# Nanobody replacements against a cytokinin riboside 5'-monophosphate phosphoribohydrolase

The target, from flowering plants (Mesangiospermae) and possibly one domain of the enzyme: MARQADAFIALPGGYGTLEELLEVITWAQLGIHDKPVGLLNVDGYYNSLLSFIDKAVDEGFIAPSARHIIVSAQNAQELLSKLEV

The starting nanobody (VHH): QVQLQESGGGLVQPGGSLRLSCTASESIERILVMGWYRQISGKERELVARIYFGDGPTDYSDSVKGRFTITRDNTKNTVYLQMNSLKRGDTAVYYCNAHLGYRLRLRQIWGQGTQVTVSS

This is the structural model for those sequences.
């Protein structure tokens, strides 16, 4: 449950990881949780996803405030620091 | 439910050494990072040292760099904090901490705390 987590972190993964990532982002947009959502971008694995999200913001499909739901970093040390965990 | 079992600590003279250990019980949750925080009386809990279970980097607070060393036993969910050249300012309750992951969920757990007293 979202209440039992301090944060959400997506490691490099496939469709299941992306499904859960988008789900927790949407929950944050709806106010269902207020936990930080992190994206562990090892070796730039998620660069294309982040670029797509930025384009969706530019095109008006994602609000600029919703873009800031995701915090990313290229390693776990930096990411955990940014999530304040 | 994951539990942290701490050992070590106690009373030591300035310049002395102590070694803390902390073991996480088995779980389906993956350990991402383990380490210690400390609470000096009258202050907020602060990071001392932690080690990341993936690629193994470490974080140390500036106040302990060069004196404390955190290590991991690769065959167990155990970390050790070797505390050398202890100073009176290191007196605190030391709490083991772990970040646990399951799917995308990340949560923290804390040990009971271990008193370390540096006094002559």
């Amino acid at each position: 449950m979202a209440r039992q987590a301090d944060a959400f972190i997506a490691l490099p993964g496939g469709y299941g990881t992306l499904e859960e990532l988008l789900e927790v982002i949407t929950w944050a947009q709806l106010g269902i949780h207020d936990k930080p959502v992190g994206l562990l971008n090892v070796d730039g694995y998620y660069n294309s996803l982040l670029s797509f999200i930025d384009k969706a913001v530019d095109e008006g499909f994602i609000a600029p405030s919703a873009r800031h739901i995701i915090v990313s970093a290229q390693n776990a040390q930096e990411l955990l620091s940014k999530l304040e965990v | 439910q994951v539990q942290l079992q701490e050992s070590g600590g106690g009373l030591v003279q300035p310049g002395g050494s102590l070694r803390l250990s902390c073991t996480a019980s088995e779980s389906i949750e993956r350990i991402l990072v383990m380490g210690w925080y400390r609470q000096i009386s009258g202050k907020e809990r602060e990071l001392v040292a932690r080690i990341y279970f993936g690629d193994g980097p470490t974080d140390y607070s500036d106040s302990v760099k060069g004196r404390f060393t955190i290590t991991r036993d690769n065959t167990k969910n155990t970390v050790y904090l070797q505390m050398n050249s202890l100073k009176r300012g290191d007196t605190a309750v030391y709490y083991c901490n772990a970040h646990l992951g399951y799917r995308l969920r990340l949560r923290q757990i804390w040990g009971q705390g271990t008193q370390v007293t540096v006094s002559s």

The site spans the target's N-terminal loop, the strand F8–A10, helical residues around E20 and Q77, and the terminal V85. The binder's CDR3 runs along the strand, making backbone hydrogen bonds with target D6, A7 and I9, while CDR2 meets the Q77 helix. Numbering is sequential along each chain, rather than by an antibody scheme.

All structures and binding outcomes here come from computer models, not measurements. Each variant is built from and compared with the current lead, initially the starting nanobody, and replacements always refer to binder residues.

## CDR3 and the target's strand

What does H99Y+L106I do?

Prediction: It is expected to hurt. In the lead, binder H99 rests against target V85, while L106 lies on target A7 and I9 and pairs with the target's backbone. Tyrosine adds bulk and isoleucine branches closer to the main chain, but the variant has no reliable modelled pose to show which matters.

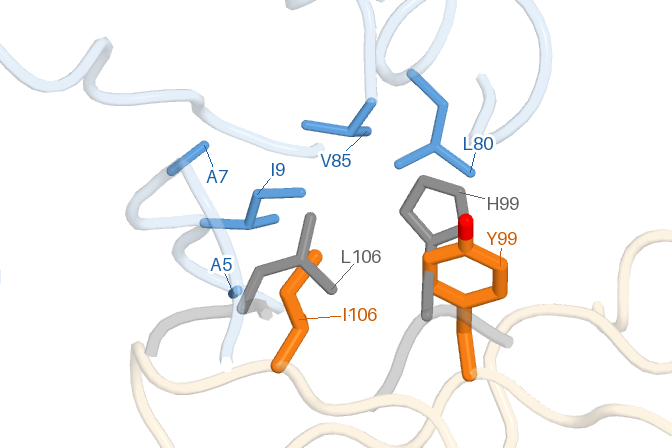
L106I+H99Y near target A7, I9 and V85, with old side chains gray, new ones orange and target residues blue. These views use one predicted model apiece and draw its polar contacts as dashes; the text goes by what most predictions agree on, which may be fewer bonds.

How does P57Y+R103L+L104Y+R107G fare?

Prediction: Binding is much less likely, by the model. Binder R103 forms a salt bridge with target E20, which leucine cannot do. L104 nestles among target I9, A10, T17, E20 and L21, where tyrosine may be too large. The pose is uncertain, and the changes at 57 and 107 could also contribute.

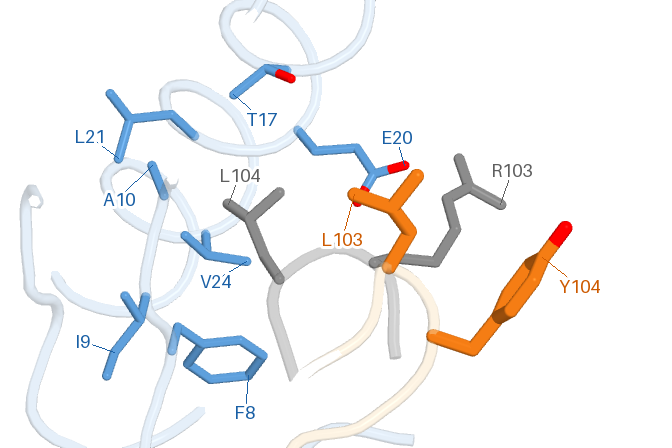
L104Y+R103L, superimposed on the lead's pose, near target I9, E20 and L21.

What follows from T58I+D59S+R103K+R105Q?

Prediction: Predicted binding is reduced. Binder D59 and the backbone of T58 hydrogen-bond to target Q77, and R105 lies against target A5 and F8. Lysine keeps the charge at 103, but the shorter side chains at 59, 103 and 105 may reach their partners less well. No dependable pose is available to check this.

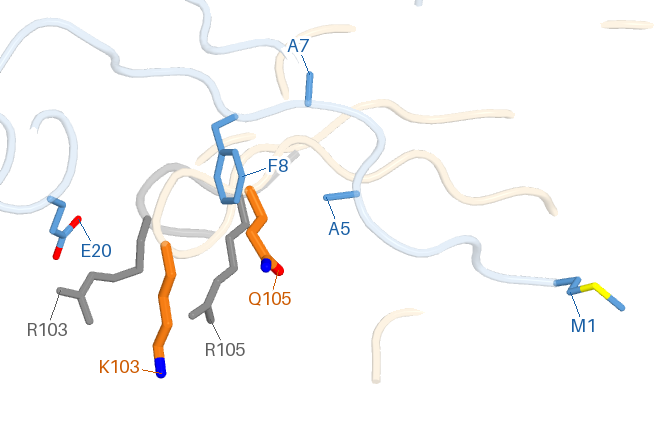
R105Q+R103K near target A5, F8 and E20.

What is the effect of L106I+R107W?

Prediction: The pair is expected to hurt. Binder R107 only grazes target D6, so there is little contact to lose there, whereas L106 helps hold CDR3 along the strand. The variant cannot be placed with confidence, and the contacts leave the decline unexplained.

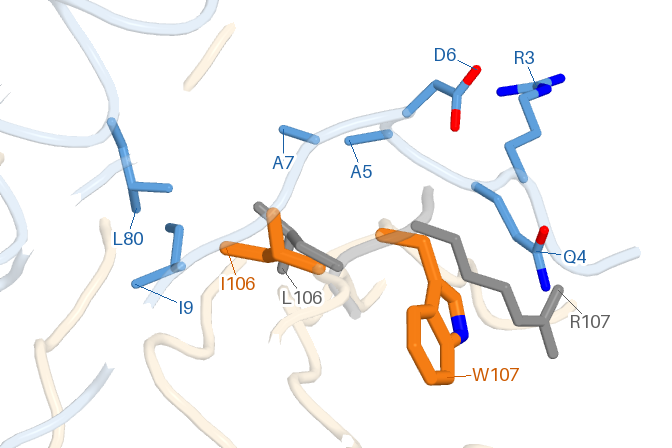
L106I+R107W near target Q4, D6, A7 and I9.

## The Q77 helix and the strand

What happens with Y52V?

Prediction: Predicted binding is reduced. Binder Y52, in CDR2, spreads its ring across target A76, Q77 and L80. Although the new pose is unresolved, this lone replacement suggests that valine is too small to cover that helical surface.

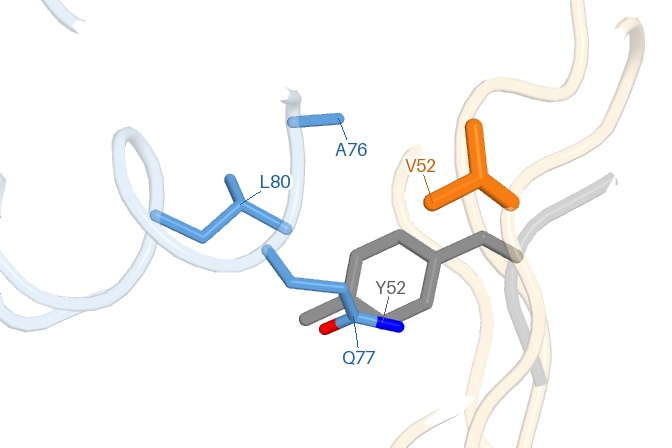
Y52V beside target A76, Q77 and L80.

How does T58S+L104N compare?

Prediction: Predicted binding is sharply reduced, and no clear pose emerges. Binder T58 reaches target Q77 through its backbone, which serine retains. The likelier cause is asparagine at 104, whose polar amide would be poorly satisfied beside target I9, A10 and L21.

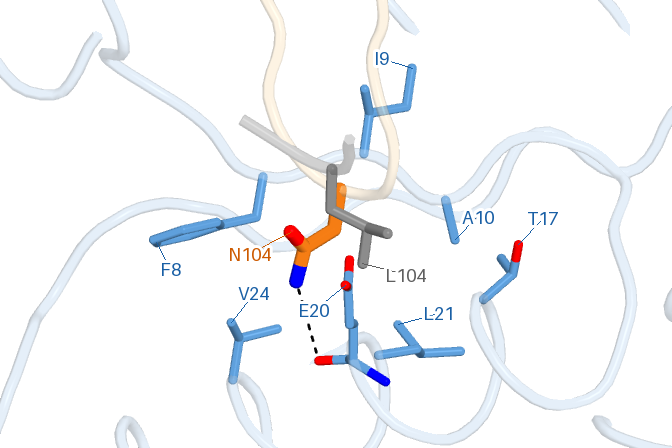
L104N near target I9, A10, E20 and L21.

What does L106A+Q108D do?

Prediction: It is expected to hurt greatly. Alanine removes most of the side chain that binder L106 sets against target A7 and I9. Binder Q108 makes a backbone hydrogen bond to target D6, and aspartate could bring like charges together there. Both explanations are tentative, since the pose is unreliable.

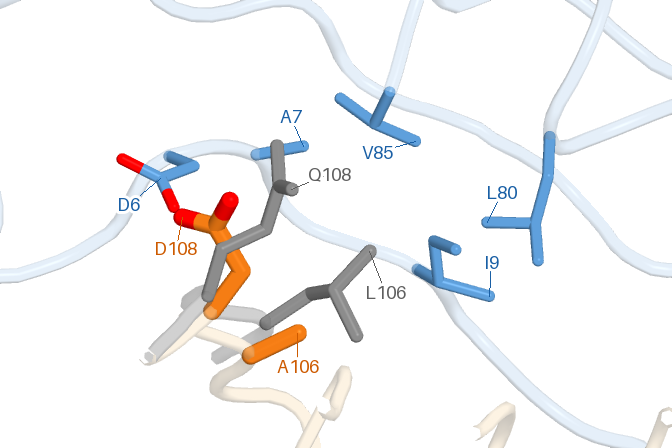
L106A+Q108D, superimposed on the lead's pose, near target D6, A7 and I9.

What comes of Y52F+P57A+L106A+R107Y?

Prediction: The variant is less likely to bind, by the model. Phenylalanine keeps a ring at 52, but the alanines trim side chains that touch target Q77, A7 and I9. The decline is milder than with L106A+Q108D, though without a trustworthy pose no replacement can be credited for that.

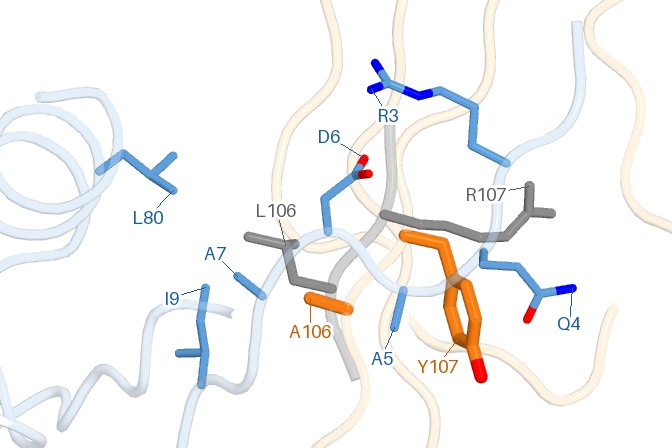
L106A+R107Y near target Q4, D6, A7 and I9.

How does P57E+L106A fare?

Prediction: Predicted binding is greatly reduced, again with an uncertain pose. Glutamate puts a flexible, charged residue where binder P57 rests on target Q77. Every variant carrying L106A falls behind, suggesting that 106 needs more hydrophobic bulk, although the replacement is never tested alone.

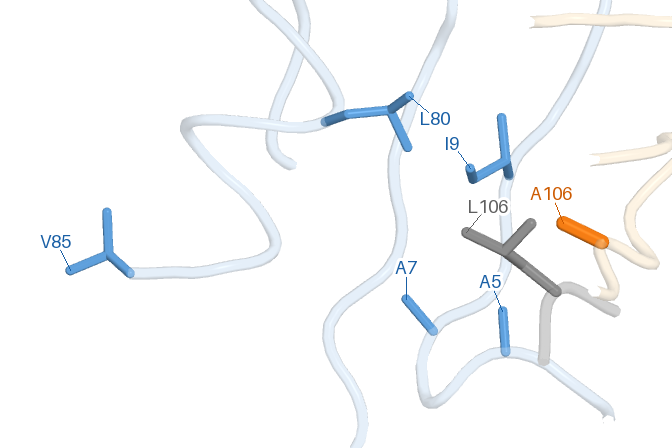
L106A near target A7, I9, L80 and V85.

## CDR3 from the N-terminal loop to the E20 helix

What is the effect of G101A+R107W?

Prediction: The pair is expected to help, and becomes the current lead. Binder G101 has no consistent contact, but alanine's methyl reaches target L11. W107 lies against target R3 and Q4, plausibly offering their long side chains a broad, flat surface.

The neighbors adjust too. Binder L32 meets target L80, R105 trades target A5 for packing and a hydrogen bond with Q4, R103 loses its packing against target E20, and L106 loses its backbone bond to target D6. R107W also appears in a variant that falls behind, so its companions evidently matter.

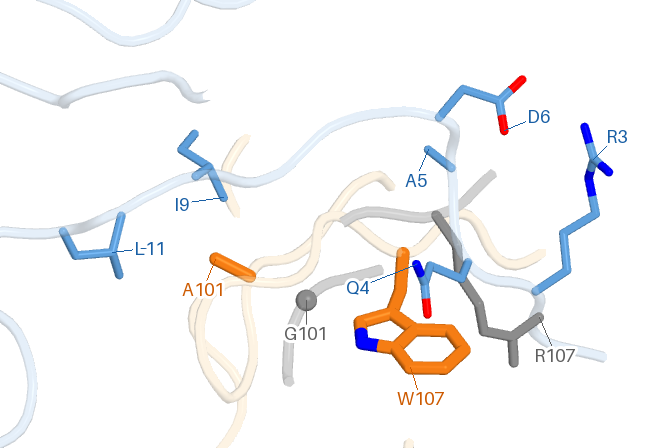
R107W+G101A near target R3, Q4 and L11.

What follows from T58S+L104I+R105H+L106F?

Prediction: Binding is far less likely, by the model. In the current lead, binder L106 sits among target A5, A7, I9, L80 and V85, where phenylalanine may not fit. Histidine may also miss the hydrogen bond from R105 to target Q4. With no firm pose, neither can be separated from the changes at 58 and 104.

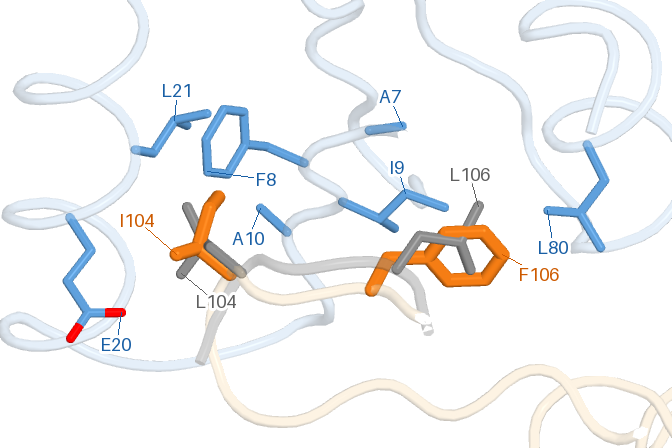
L104I+L106F near target A7, I9, L21 and L80.

What happens with L104V?

Prediction: Predicted binding is improved, making this the current lead. Valine keeps the backbone bond to target I9 and the packing on E20 and L21, but loses A10. Elsewhere, binder R50 and H99 engage target V85, while binder R30 leaves target L11 and I109 leaves target M1. The local contacts do not explain the gain, but a smaller aliphatic side chain appears acceptable here.

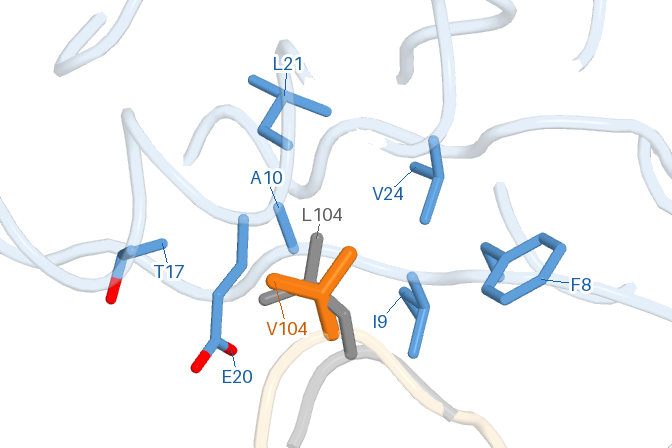
L104V near target I9, A10, E20 and L21.

How does P57L+V104L+L106I+Q108E compare?

Prediction: It is more likely to bind, by the model, and takes over as the current lead. The restored L104 covers target I9 and A10 as well as E20 and L21. Binder I106 keeps its packing apart from target L80, L57 still touches target Q77, and E108 retains a backbone bond to target R3, whose charge may suit glutamate.

Binder R30 regains target L11, while V33 and Y52 leave target L80 and R50 loses its bond to target V85. The gain belongs to the combination, which shows that L106I can be accommodated despite the earlier results.

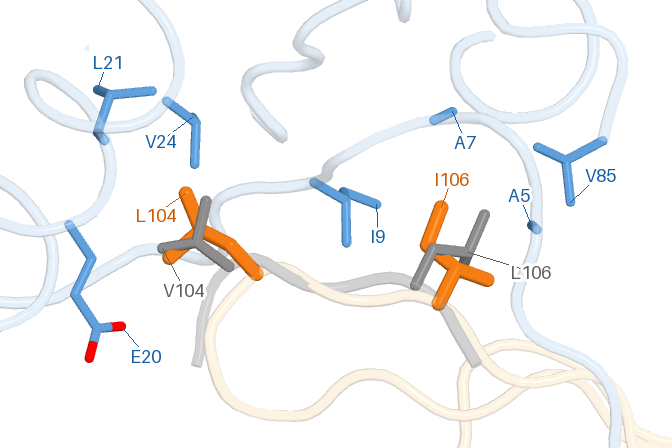
L106I+V104L near target A7, I9, L21 and V85.

What does L57Y+L104K+R105L+I106F do?

Prediction: It is expected to hurt severely, and yields no convincing pose. Lysine brings a charge to the largely nonpolar patch at target I9, A10 and L21, and phenylalanine may again crowd the strand. The binder's contacts from 105 to target Q4 and F8, and from 57 to target Q77, may suffer too.

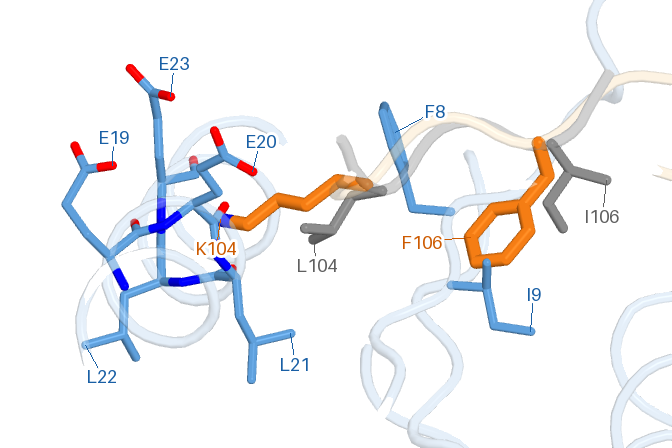
I106F+L104K, superimposed on the lead's pose, near target F8, I9, E20 and L21.

## The edges of the interface

What comes of R30T+G54E?

Prediction: Predicted binding is improved, and the variant becomes the current lead. In CDR1, T30 keeps the contact with target L11. In CDR2, G54 has no stable partner, whereas E54 lies against target V42 and hydrogen-bonds to the backbone of target A76. Binder Y52 also recovers target L80. Glutamate's reach plausibly helps, though its effect is not separated from that of R30T.

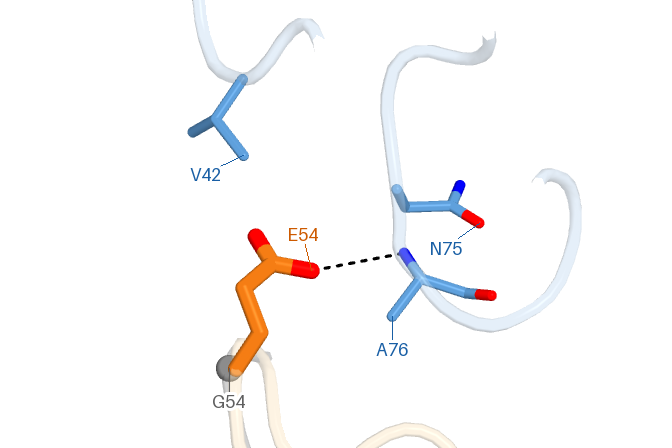
G54E beside target V42, N75 and A76.

What is the effect of W107Q?

Prediction: Predicted binding is greatly reduced, so the current lead stays. Tryptophan covers target R3 and Q4, while glutamine touches A2 instead. Binder L32 loses target I9 and E54 loses its bond to target A76, and new packing from L104 to target F8 and E108 to target R3 does not compensate. This single replacement suggests that the broad ring helps steady the whole interface.

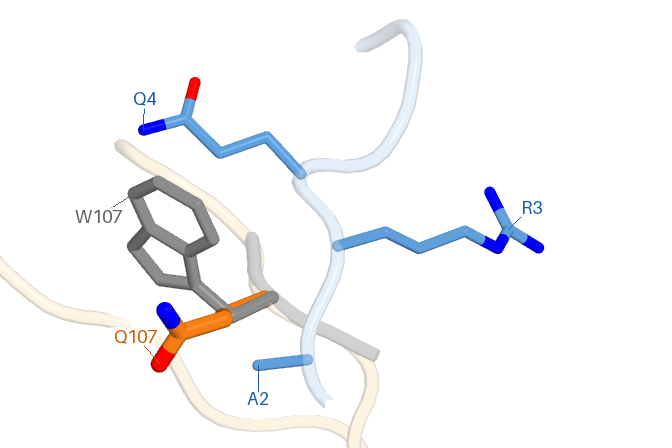
W107Q beside target A2, R3 and Q4.

## What the target asks of a binder

The best design carries R30T+G54E+P57L+G101A+L106I+R107W+Q108E. It has a confidently modelled interface, and its predicted binding is much improved over the start.

Its sequence: QVQLQESGGGLVQPGGSLRLSCTASESIETILVMGWYRQISGKERELVARIYFEDGLTDYSDSVKGRFTITRDNTKNTVYLQMNSLKRGDTAVYYCNAHLAYRLRIWEIWGQGTQVTVSS

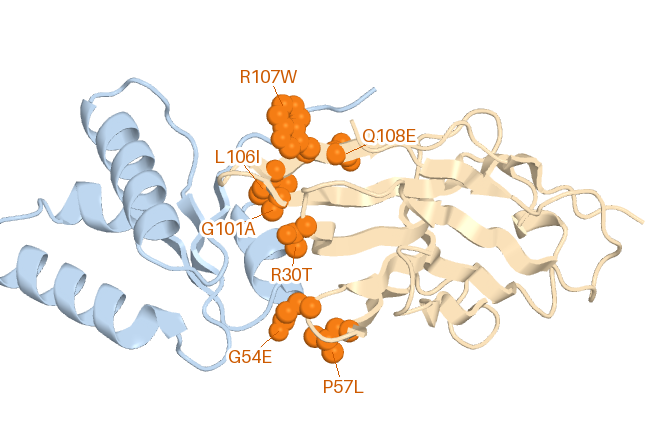
The final complex, with the target pale blue, the binder pale orange and side chains that differ from the start as orange spheres.

The predictions favor a CDR3 that pairs its backbone with target R3, A5 and I9 and fills the adjoining surface with aliphatic side chains: leucine or valine at 104, and leucine or isoleucine at 106. Tryptophan at 107, over target R3 and Q4, has direct support from a single replacement. The best design also has alanine at 101 against target L11, arginine at 105 along target Q4 and F8, and salt bridges from binder R103 to target E20 and binder E108 to target R3.

In CDR2, the predictions favor tyrosine at 52 across the target's A76–L80 helix, accompanied by E54 and D59 as hydrogen-bond partners for target A76 and Q77.

They argue against valine at 52 and glutamine at 107. Polar, charged or aromatic residues at 104, and alanine or phenylalanine at 106, also look best avoided, though that evidence comes only from combined replacements.